Mutating a nanobody against a halobacterial thioredoxin

The target is a thiol-disulfide isomerase/thioredoxin from Halobacteria.

Target sequence: MNGAFEKPHRLDTGDELDDLVADHDVVLVDFYTKGCTLCQSIEPVVGNVARATDATVAMLNPQTDLDLVEEYDIQSVPTLLLFEGGEPVARMASGFEGTESVVVFVTENSSAERR

Starting nanobody, numbered sequentially along the chain: EVQLVESGGGVVQPGGSLRLSCAASGFPVGDNIMYWYRQAAGIERELIASIDPDGITYYVDSVKGRFTISRDNSENTMYLQMNSLRAEDTGLYYCAKLHLIPIGPGPESFRVRVVWGQGTLVTVSS

Predicted complex (target, then binder):
């Protein structure tokens, strides 16, 4: 069954993020806010990445935990932050990107592989 | 310039009350999600209450029923009424917001920055 799967995790707190990155080898986190149209456009893209790679994918609105903005130096939304081994290893904040571009970002900057 | 200034902290006995104020400038408090955080010594600061533009509030379980967040839009000020204070409520109290600055002419993406006040100290001791 294609895409048997974890849908992107919706996280509300830094503790939930800490647990997720501790439990999974590679995690891609989509930082977003409500009312951000590019954030909305990227949501199906990160969903596709969850299906197309073995990385764990999460979405997090930093308005639920403002300490995350400073902890991870989030300067804009949308921002994609890639974790491996519980630590940030790369970020992508360059505007809209399609599925293939994000898959390449994930696979080139981590041990995650295409499914 | 977006700024937040807290006041109203002090020393109080267990069971006592305090009212904290967060005076805002550079933006209307009524159009923003506004937050109260607190930080005890040696611990990460924690969200304790918030209020959104529609007046919908959130409270962490440890303060629910004892603390009340409110605002006065004409004074551009948010408040935290703290009742039935306990020793565990001791800490530095901050108000905060996430400041969103549009990148480009529409709401496509935003630069973000957390704005914190300086904090006001609450000490609950006998």
């Amino acid at each position: 069954m294609n895409g048997a799967f974890e849908k992107p995790h919706r996280l509300d707190t830094g503790d939930e993020l800490d647990d997720l990155v501790a439990d999974h080898d590679v995690v891609l986190v989509d930082f977003y806010t409500k009312g951000c149209t590019l954030c909305q456009s990227i949501e199906p893209v990160v969903g596709n990445v969850a299906r197309a790679t073995d990385a764990t994918v999460a979405m997090l609105n930093p308005q639920t935990d403002l300490d995350l903005v400073e902890e991870y130096d989030i300067q804009s939304v949308p921002t994609l932050l890639l974790f491996e081994g519980g630590e940030p290893v790369a970020r992508m904040a360059s505007g809209f990107e399609g599925t293939e571009s994000v898959v390449v970002f994930v696979t080139e900057n981590s041990s995650a592989e295409r499914r | 310039e977006v700024q937040l200034v807290e006041s109203g902290g002090g020393v109080v006995q267990p069971g006592g009350s305090l009212r904290l104020s967060c005076a805002a400038s550079g933006f209307p408090v009524g159009d923003n999600i506004m937050y109260w955080y607190r930080q005890a010594a040696g611990i990460e600061r924690e969200l304790i209450a918030s209020i959104d533009p529609d007046g919908i509030t959130y409270y962490v379980d440890s303060v629910k029923g004892r603390f009340t967040i409110s605002r006065d839009n004409s004074e551009n000020t948010m408040y935290l009424q703290m009742n039935s204070l306990r020793a565990e409520d001791t800490g530095l109290y901050y108000c905060a917001k996430l400041h969103l600055i549009p990148i480009g002419p529409g709401p496509e993406s935003f630069r973000v920055r957390v704005v914190w006040g300086q904090g006001t100290l609450v000490t609950v001791s006998s």

All the structures and binding effects described here are computational predictions, not measurements.

Would p.Val114Leu, in the binder's CDR3 loop, make it bind any differently from the starting design, our baseline? Yes, it is predicted to bind far more weakly. Val114 rests against the target's helical residues Leu66 and Val69, whereas the leucine variant has no reliable bound pose. Leucine is also hydrophobic, but it branches farther from the backbone, so shape may be the problem.

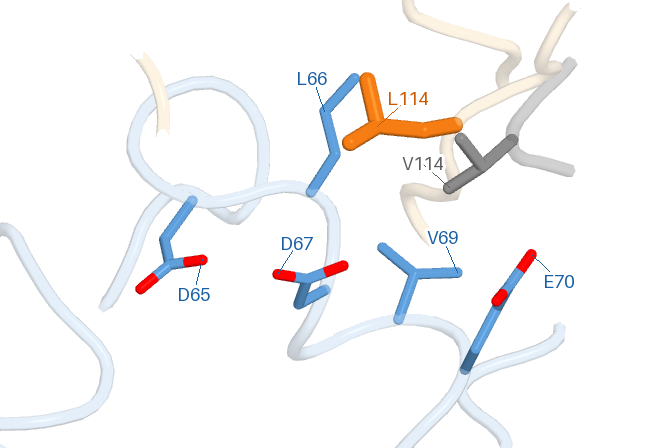
The p.Val114Leu variant is laid onto the earlier design's pose near target Leu66 and Val69, with the old side chain gray, the new one orange and target residues blue. Only one of the repeated predictions is pictured each time, with dashes for its possible hydrogen bonds; the text counts only contacts that most of the models share.

Does p.Val114Arg leave binding unchanged? No, predicted binding drops sharply, and the binder cannot be placed with confidence. Although the target's acidic Asp67 and Glu70 lie nearby, a long, charged side chain probably suits the hydrophobic surface of Leu66 and Val69 poorly.

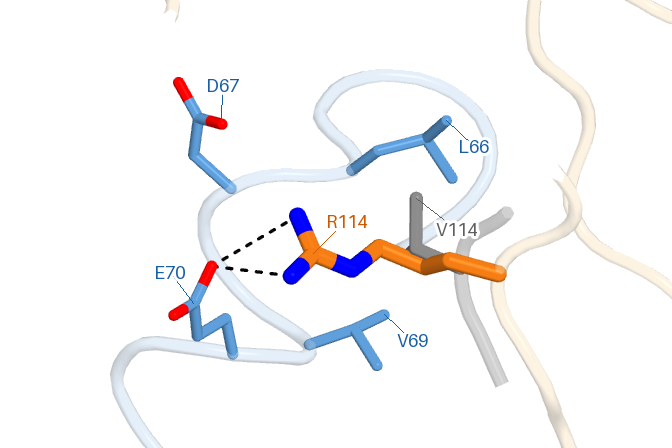
The p.Val114Arg mutation is shown beside target Leu66, Asp67, Val69 and Glu70.

What is the net effect of p.Leu100Pro, also in CDR3? A large predicted loss, with no dependable pose. Leu100 only grazes target Thr33 and Gln63, so its contacts hardly explain this. Proline restricts the backbone and lacks an amide hydrogen, which may distort the loop.

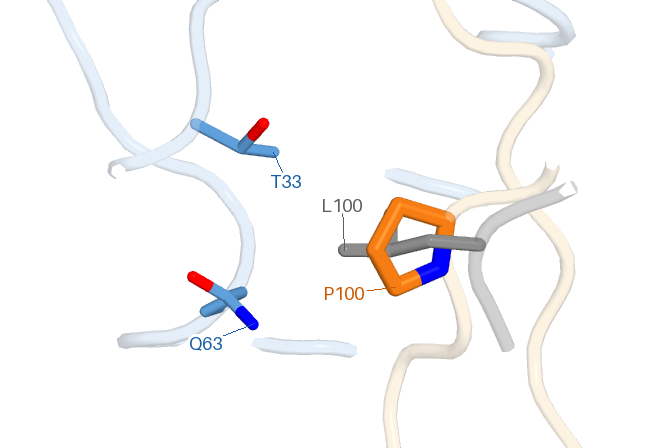
The p.Leu100Pro mutation is shown with target Thr33 and Gln63.

Would you expect p.Phe110Trp to loosen the binder's hold? Yes, the modelled hold loosens greatly. Phe110 in CDR3 lies against target Cys36 and Val77, and its backbone hydrogen-bonds to that of Val77. With tryptophan, no convincing complex emerges, perhaps because the double ring is too bulky to let those backbones meet.

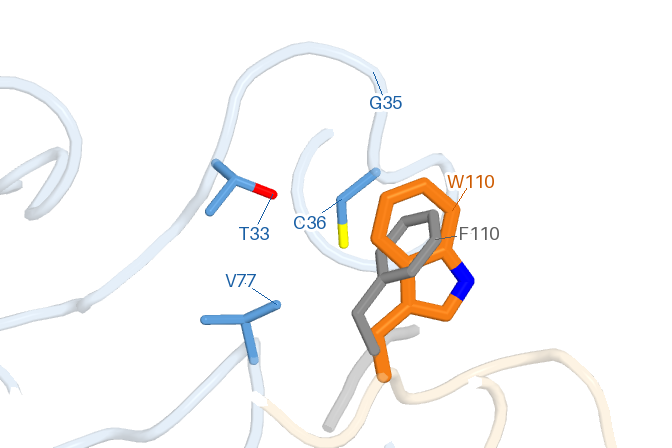
The p.Phe110Trp mutation appears beside target Cys36 and Val77.

Would p.Ala96Asp together with p.Glu108Thr change how the nanobody binds? Yes, computed binding is much weaker and the pose uncertain. In the baseline, Ala96 brushes target Leu66, and Glu108 makes a backbone hydrogen bond with target Leu38. A charge near Leu66 could be costly, or threonine could reshape CDR3, but this round cannot separate the two.

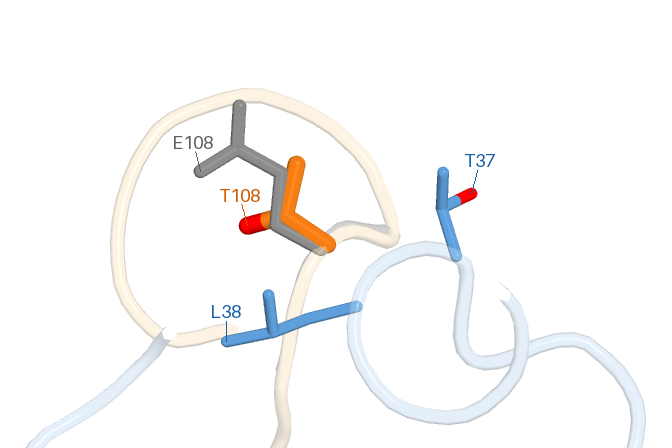
The p.Glu108Thr mutation is shown with target Thr37 and Leu38.

Does p.Val114Tyr leave binding as it is? No, predicted binding falls steeply, and no trustworthy pose remains. A large aromatic ring probably overfills the space that valine occupies against target Leu66 and Val69.

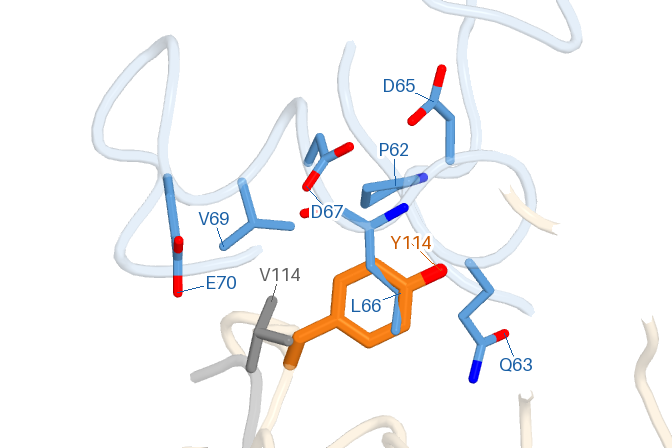
The p.Val114Tyr variant is laid onto the earlier design's pose near target Leu66, Val69 and Glu70.

What is the net effect of p.Ser109Gly in CDR3? A predicted gain, and this variant becomes the baseline. Glycine, like serine, only skims target Cys36, Leu38, Val77 and Pro78, while the backbone hydrogen bonds from binder Pro107 and Glu108 to target Thr37 and Leu38 disappear. The contacts therefore do not explain the gain. Glycine may let the loop adopt a less strained shape.

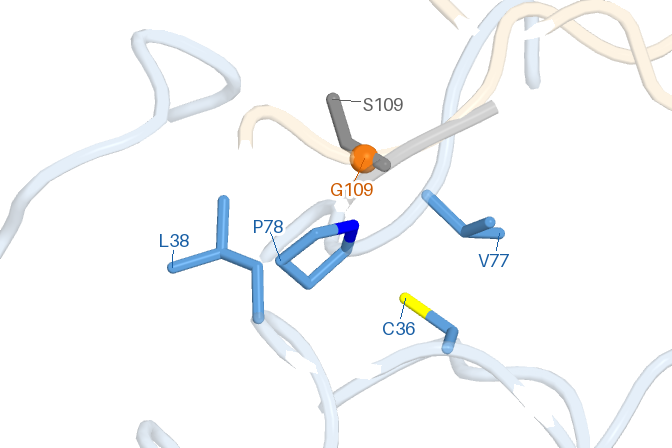
The p.Ser109Gly mutation appears among target Cys36, Leu38, Val77 and Pro78.

Would you expect p.Arg111Gln to loosen the hold? No, the predicted hold is about the same, and the baseline keeps arginine. Either residue makes only glancing contact with target Gln75 and Ser76, suggesting that the positive charge contributes little here.

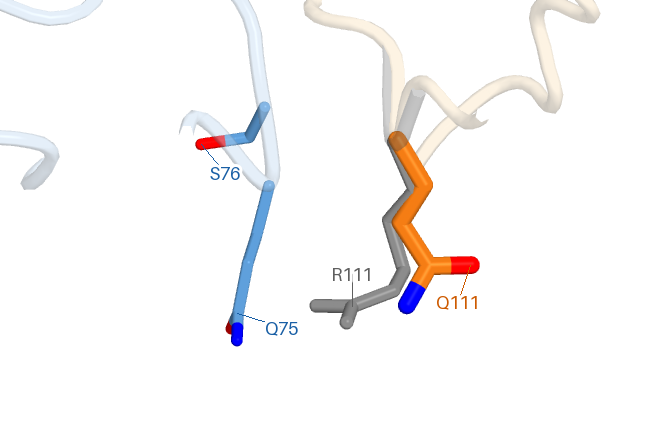
The p.Arg111Gln mutation is shown beside target Gln75 and Ser76.

With Gly109 now in the binder, would p.Val114Tyr bind any differently from the baseline? Yes, far more weakly in the prediction, again without a reliable pose. The glycine apparently does nothing to make room for a ring against target Leu66 and Val69.

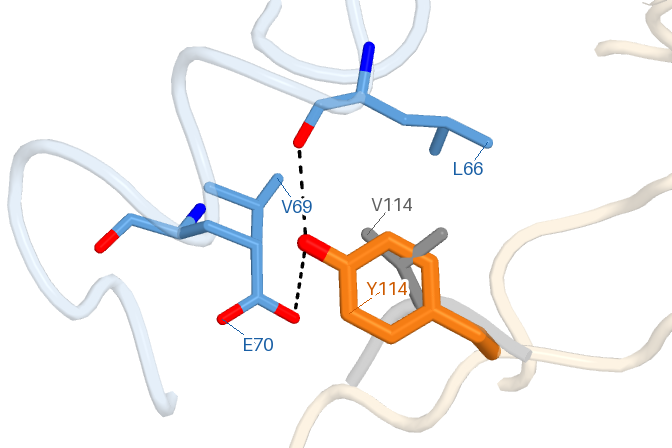
The p.Val114Tyr mutation is shown with target Leu66, Val69 and Glu70.

Does p.Gly109Val leave binding unchanged? No, computed binding drops a long way, and the binder's placement becomes uncertain. Gly109 lightly touches the target around Leu38 and Val77. Valine may crowd that spot or forbid a backbone turn that glycine allows, so light contact need not mean freedom to mutate.

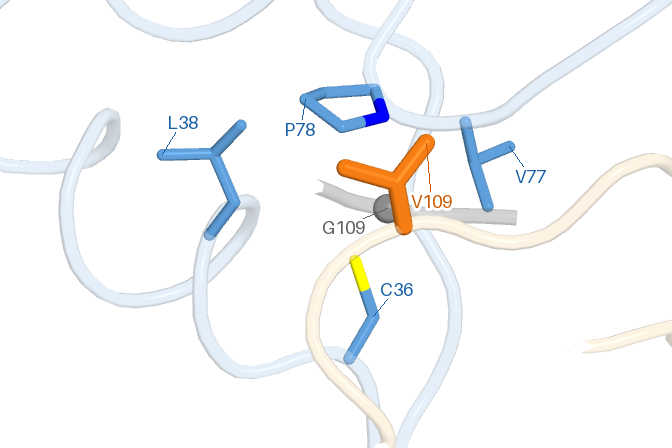
The p.Gly109Val mutation appears among target Cys36, Leu38, Val77 and Pro78.

What is the net effect of p.Val29Ile, over in CDR1? Essentially none is predicted, and the baseline stands. Neither residue keeps any steady contact with the target, so the added carbon presumably has nothing to engage.

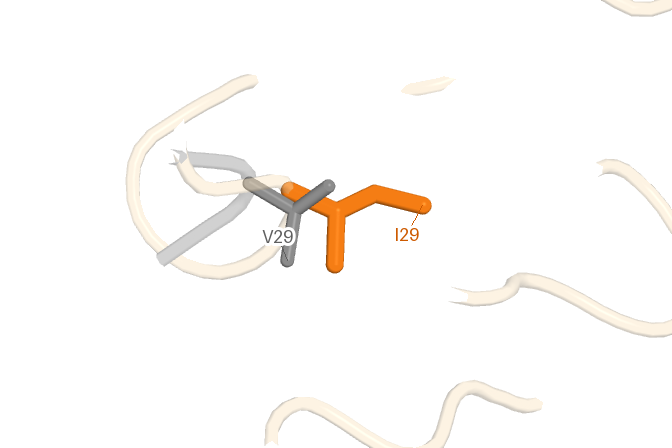
The p.Val29Ile mutation is shown with no target residue near enough to draw.

Would you expect p.Pro107Gly with p.Phe110Leu to loosen the hold? No, the modelled hold tightens, and both mutations join the baseline. Pro107 leans on target Thr37, whereas glycine merely brushes Leu38. Leu110 preserves phenylalanine's packing against target Cys36 and Val77, along with the backbone hydrogen bond to Val77. A more flexible loop or a smaller hydrophobic side chain could help, but this round alone cannot say which.

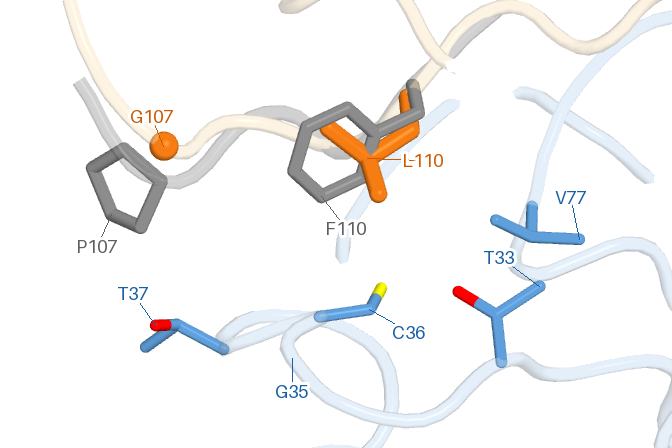
The p.Pro107Gly and p.Phe110Leu mutations are shown near target Cys36, Thr37 and Val77.

Would p.Val114Ile make the nanobody bind any differently? Yes, it is predicted to bind more strongly, and isoleucine is carried forward. It retains contact with target Leu66 and Val69 and also reaches Glu70. Elsewhere, binder Tyr37 gains a hydrogen bond to target Asp65, while binder Leu98 loses its packing against Gln63. Unlike leucine, arginine and tyrosine, isoleucine shares valine's branch at the beta carbon, so it plausibly keeps the fit while adding a little reach.

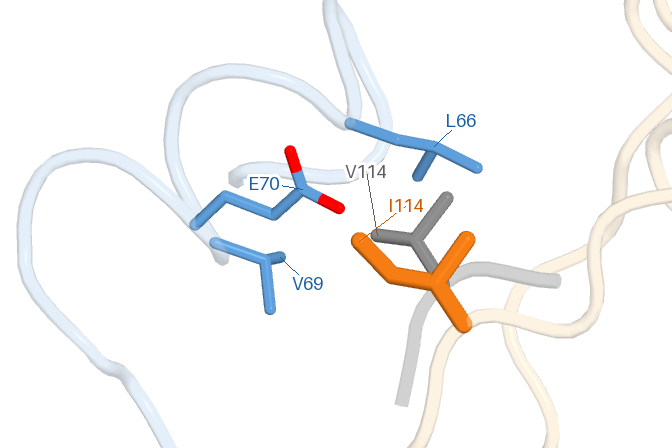
The p.Val114Ile mutation appears beside target Leu66, Val69 and Glu70.

Does combining p.Ile103Thr with p.Val112Gln leave binding unchanged? No, predicted binding falls heavily, with no credible pose. Ile103 scarcely meets target Ser76, but Val112 lies along the target loop from Ile74 to Val77 and forms a backbone hydrogen bond with Gln75. That makes the longer, polar glutamine the likelier cause, though neither CDR3 mutation is tested alone.

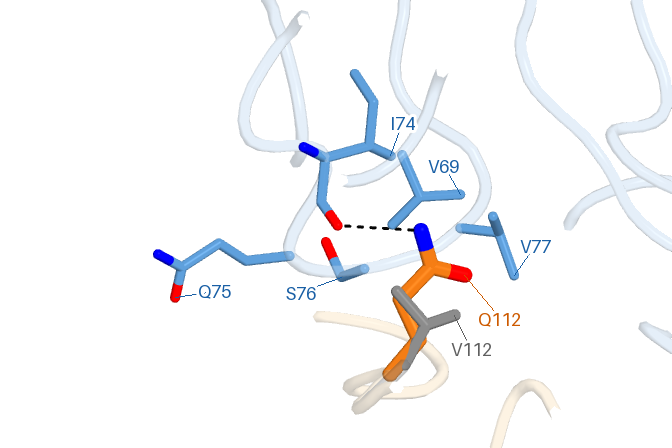
The p.Val112Gln mutation is shown with target Ile74, Gln75, Ser76 and Val77.

What is the net effect of p.Gly107Asp? No appreciable change is predicted, so glycine stays. Aspartate settles against target Thr37, replacing glycine's faint touch on Leu38. Closer contact at this position seems to bring little benefit.

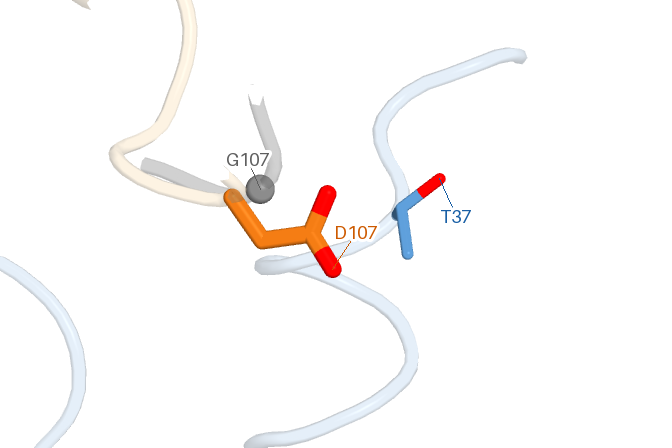
The p.Gly107Asp mutation is shown beside target Thr37.

Would you expect p.Leu98His to loosen the hold? Yes, the computed hold is far looser, and no dependable complex is found. Leu98, early in CDR3, presses against target Leu66. Histidine's polar ring probably makes a poor substitute in that hydrophobic contact, where its nitrogens may lack hydrogen-bond partners.

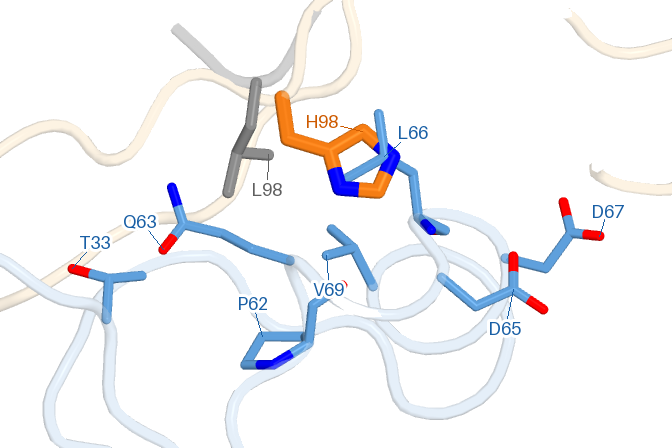
The p.Leu98His variant is laid onto the earlier design's pose near target Gln63, Leu66 and Val69.

Would p.Tyr35Ile with p.Gly109Tyr bind any differently from the baseline? Yes, predicted binding is much weaker. In CDR1, Ile35 contacts target Thr64 and Leu66 but gives up tyrosine's packing against Gln63 and its hydrogen bond to that residue's backbone. Tyr109 lies against target Leu38 and Phe96, where glycine only skimmed the surface. Binder Leu98 gains contact with target Pro62, Gln63 and Val69, while binder Tyr37 loses its bond to Asp65. The new packing may not repay the lost hydrogen bonds or loop flexibility, and either mutation could be responsible.

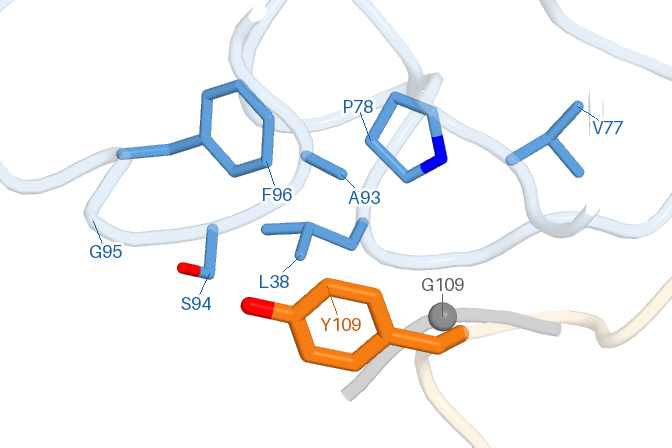
The p.Gly109Tyr mutation appears near target Leu38, Val77, Pro78 and Phe96.

Does p.Leu110Phe, which restores the starting residue, leave binding unchanged? No, predicted binding goes down, and leucine stays. Both residues contact target Cys36 and Val77 and keep the backbone bond to Val77. With phenylalanine, binder Leu98 gains contact with target Gln63 and Val69, but binder Tyr37 loses its hydrogen bond to Asp65. This round isolates a preference for leucine, whose smaller size may let the binder seat better, consistent with the loss on tryptophan.

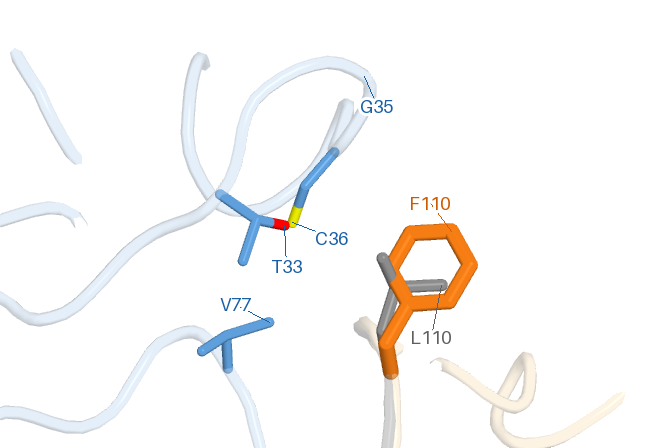
The p.Leu110Phe mutation is shown beside target Cys36 and Val77.

The best design overall carries p.Pro107Gly, p.Ser109Gly, p.Phe110Leu and p.Val114Ile. It has a confidently modelled interface and is predicted to bind far better than the starting nanobody.

Final sequence: EVQLVESGGGVVQPGGSLRLSCAASGFPVGDNIMYWYRQAAGIERELIASIDPDGITYYVDSVKGRFTISRDNSENTMYLQMNSLRAEDTGLYYCAKLHLIPIGPGGEGLRVRIVWGQGTLVTVSS

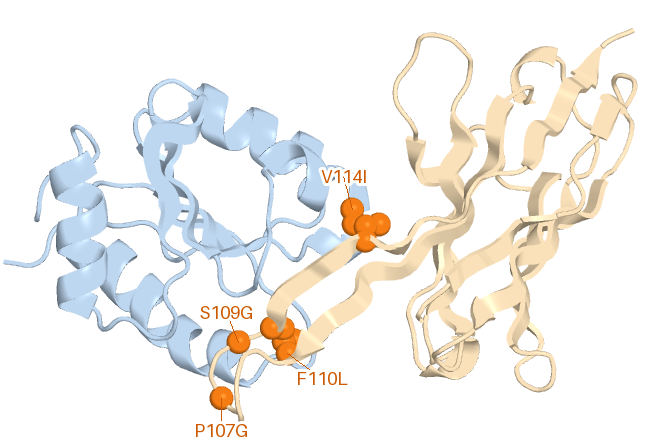
The whole final complex is shown with the target pale blue, the binder pale orange and the side chains that differ from the start as orange spheres.

So what does this target want from a binder? Around its Leu66 and Val69, the predictions favor well-fitted hydrophobic side chains: leucine at binder position 98 and a beta-branched residue at 114, with isoleucine ahead of valine. In the final model, binder aromatics add hydrogen bonds around this patch, with Tyr35 reaching the backbone of target Gln63, framework Tyr37 reaching Asp65 and the Leu66 backbone, and framework Trp116 reaching Glu70.

Along the target loops bearing Cys36 and Ile74 to Val77, the predictions favor binder Leu110 and Val112, which combine modest aliphatic side chains with backbone hydrogen bonds, and glycine at 109. Binder positions 29, 107 and 111 look more forgiving. The predictions argue against leucine, arginine or tyrosine at 114, aromatic rings at 110, valine at 109, histidine at 98 and proline at 100. Replacing Tyr35 or Val112 also looks risky, though that evidence comes only from paired mutations.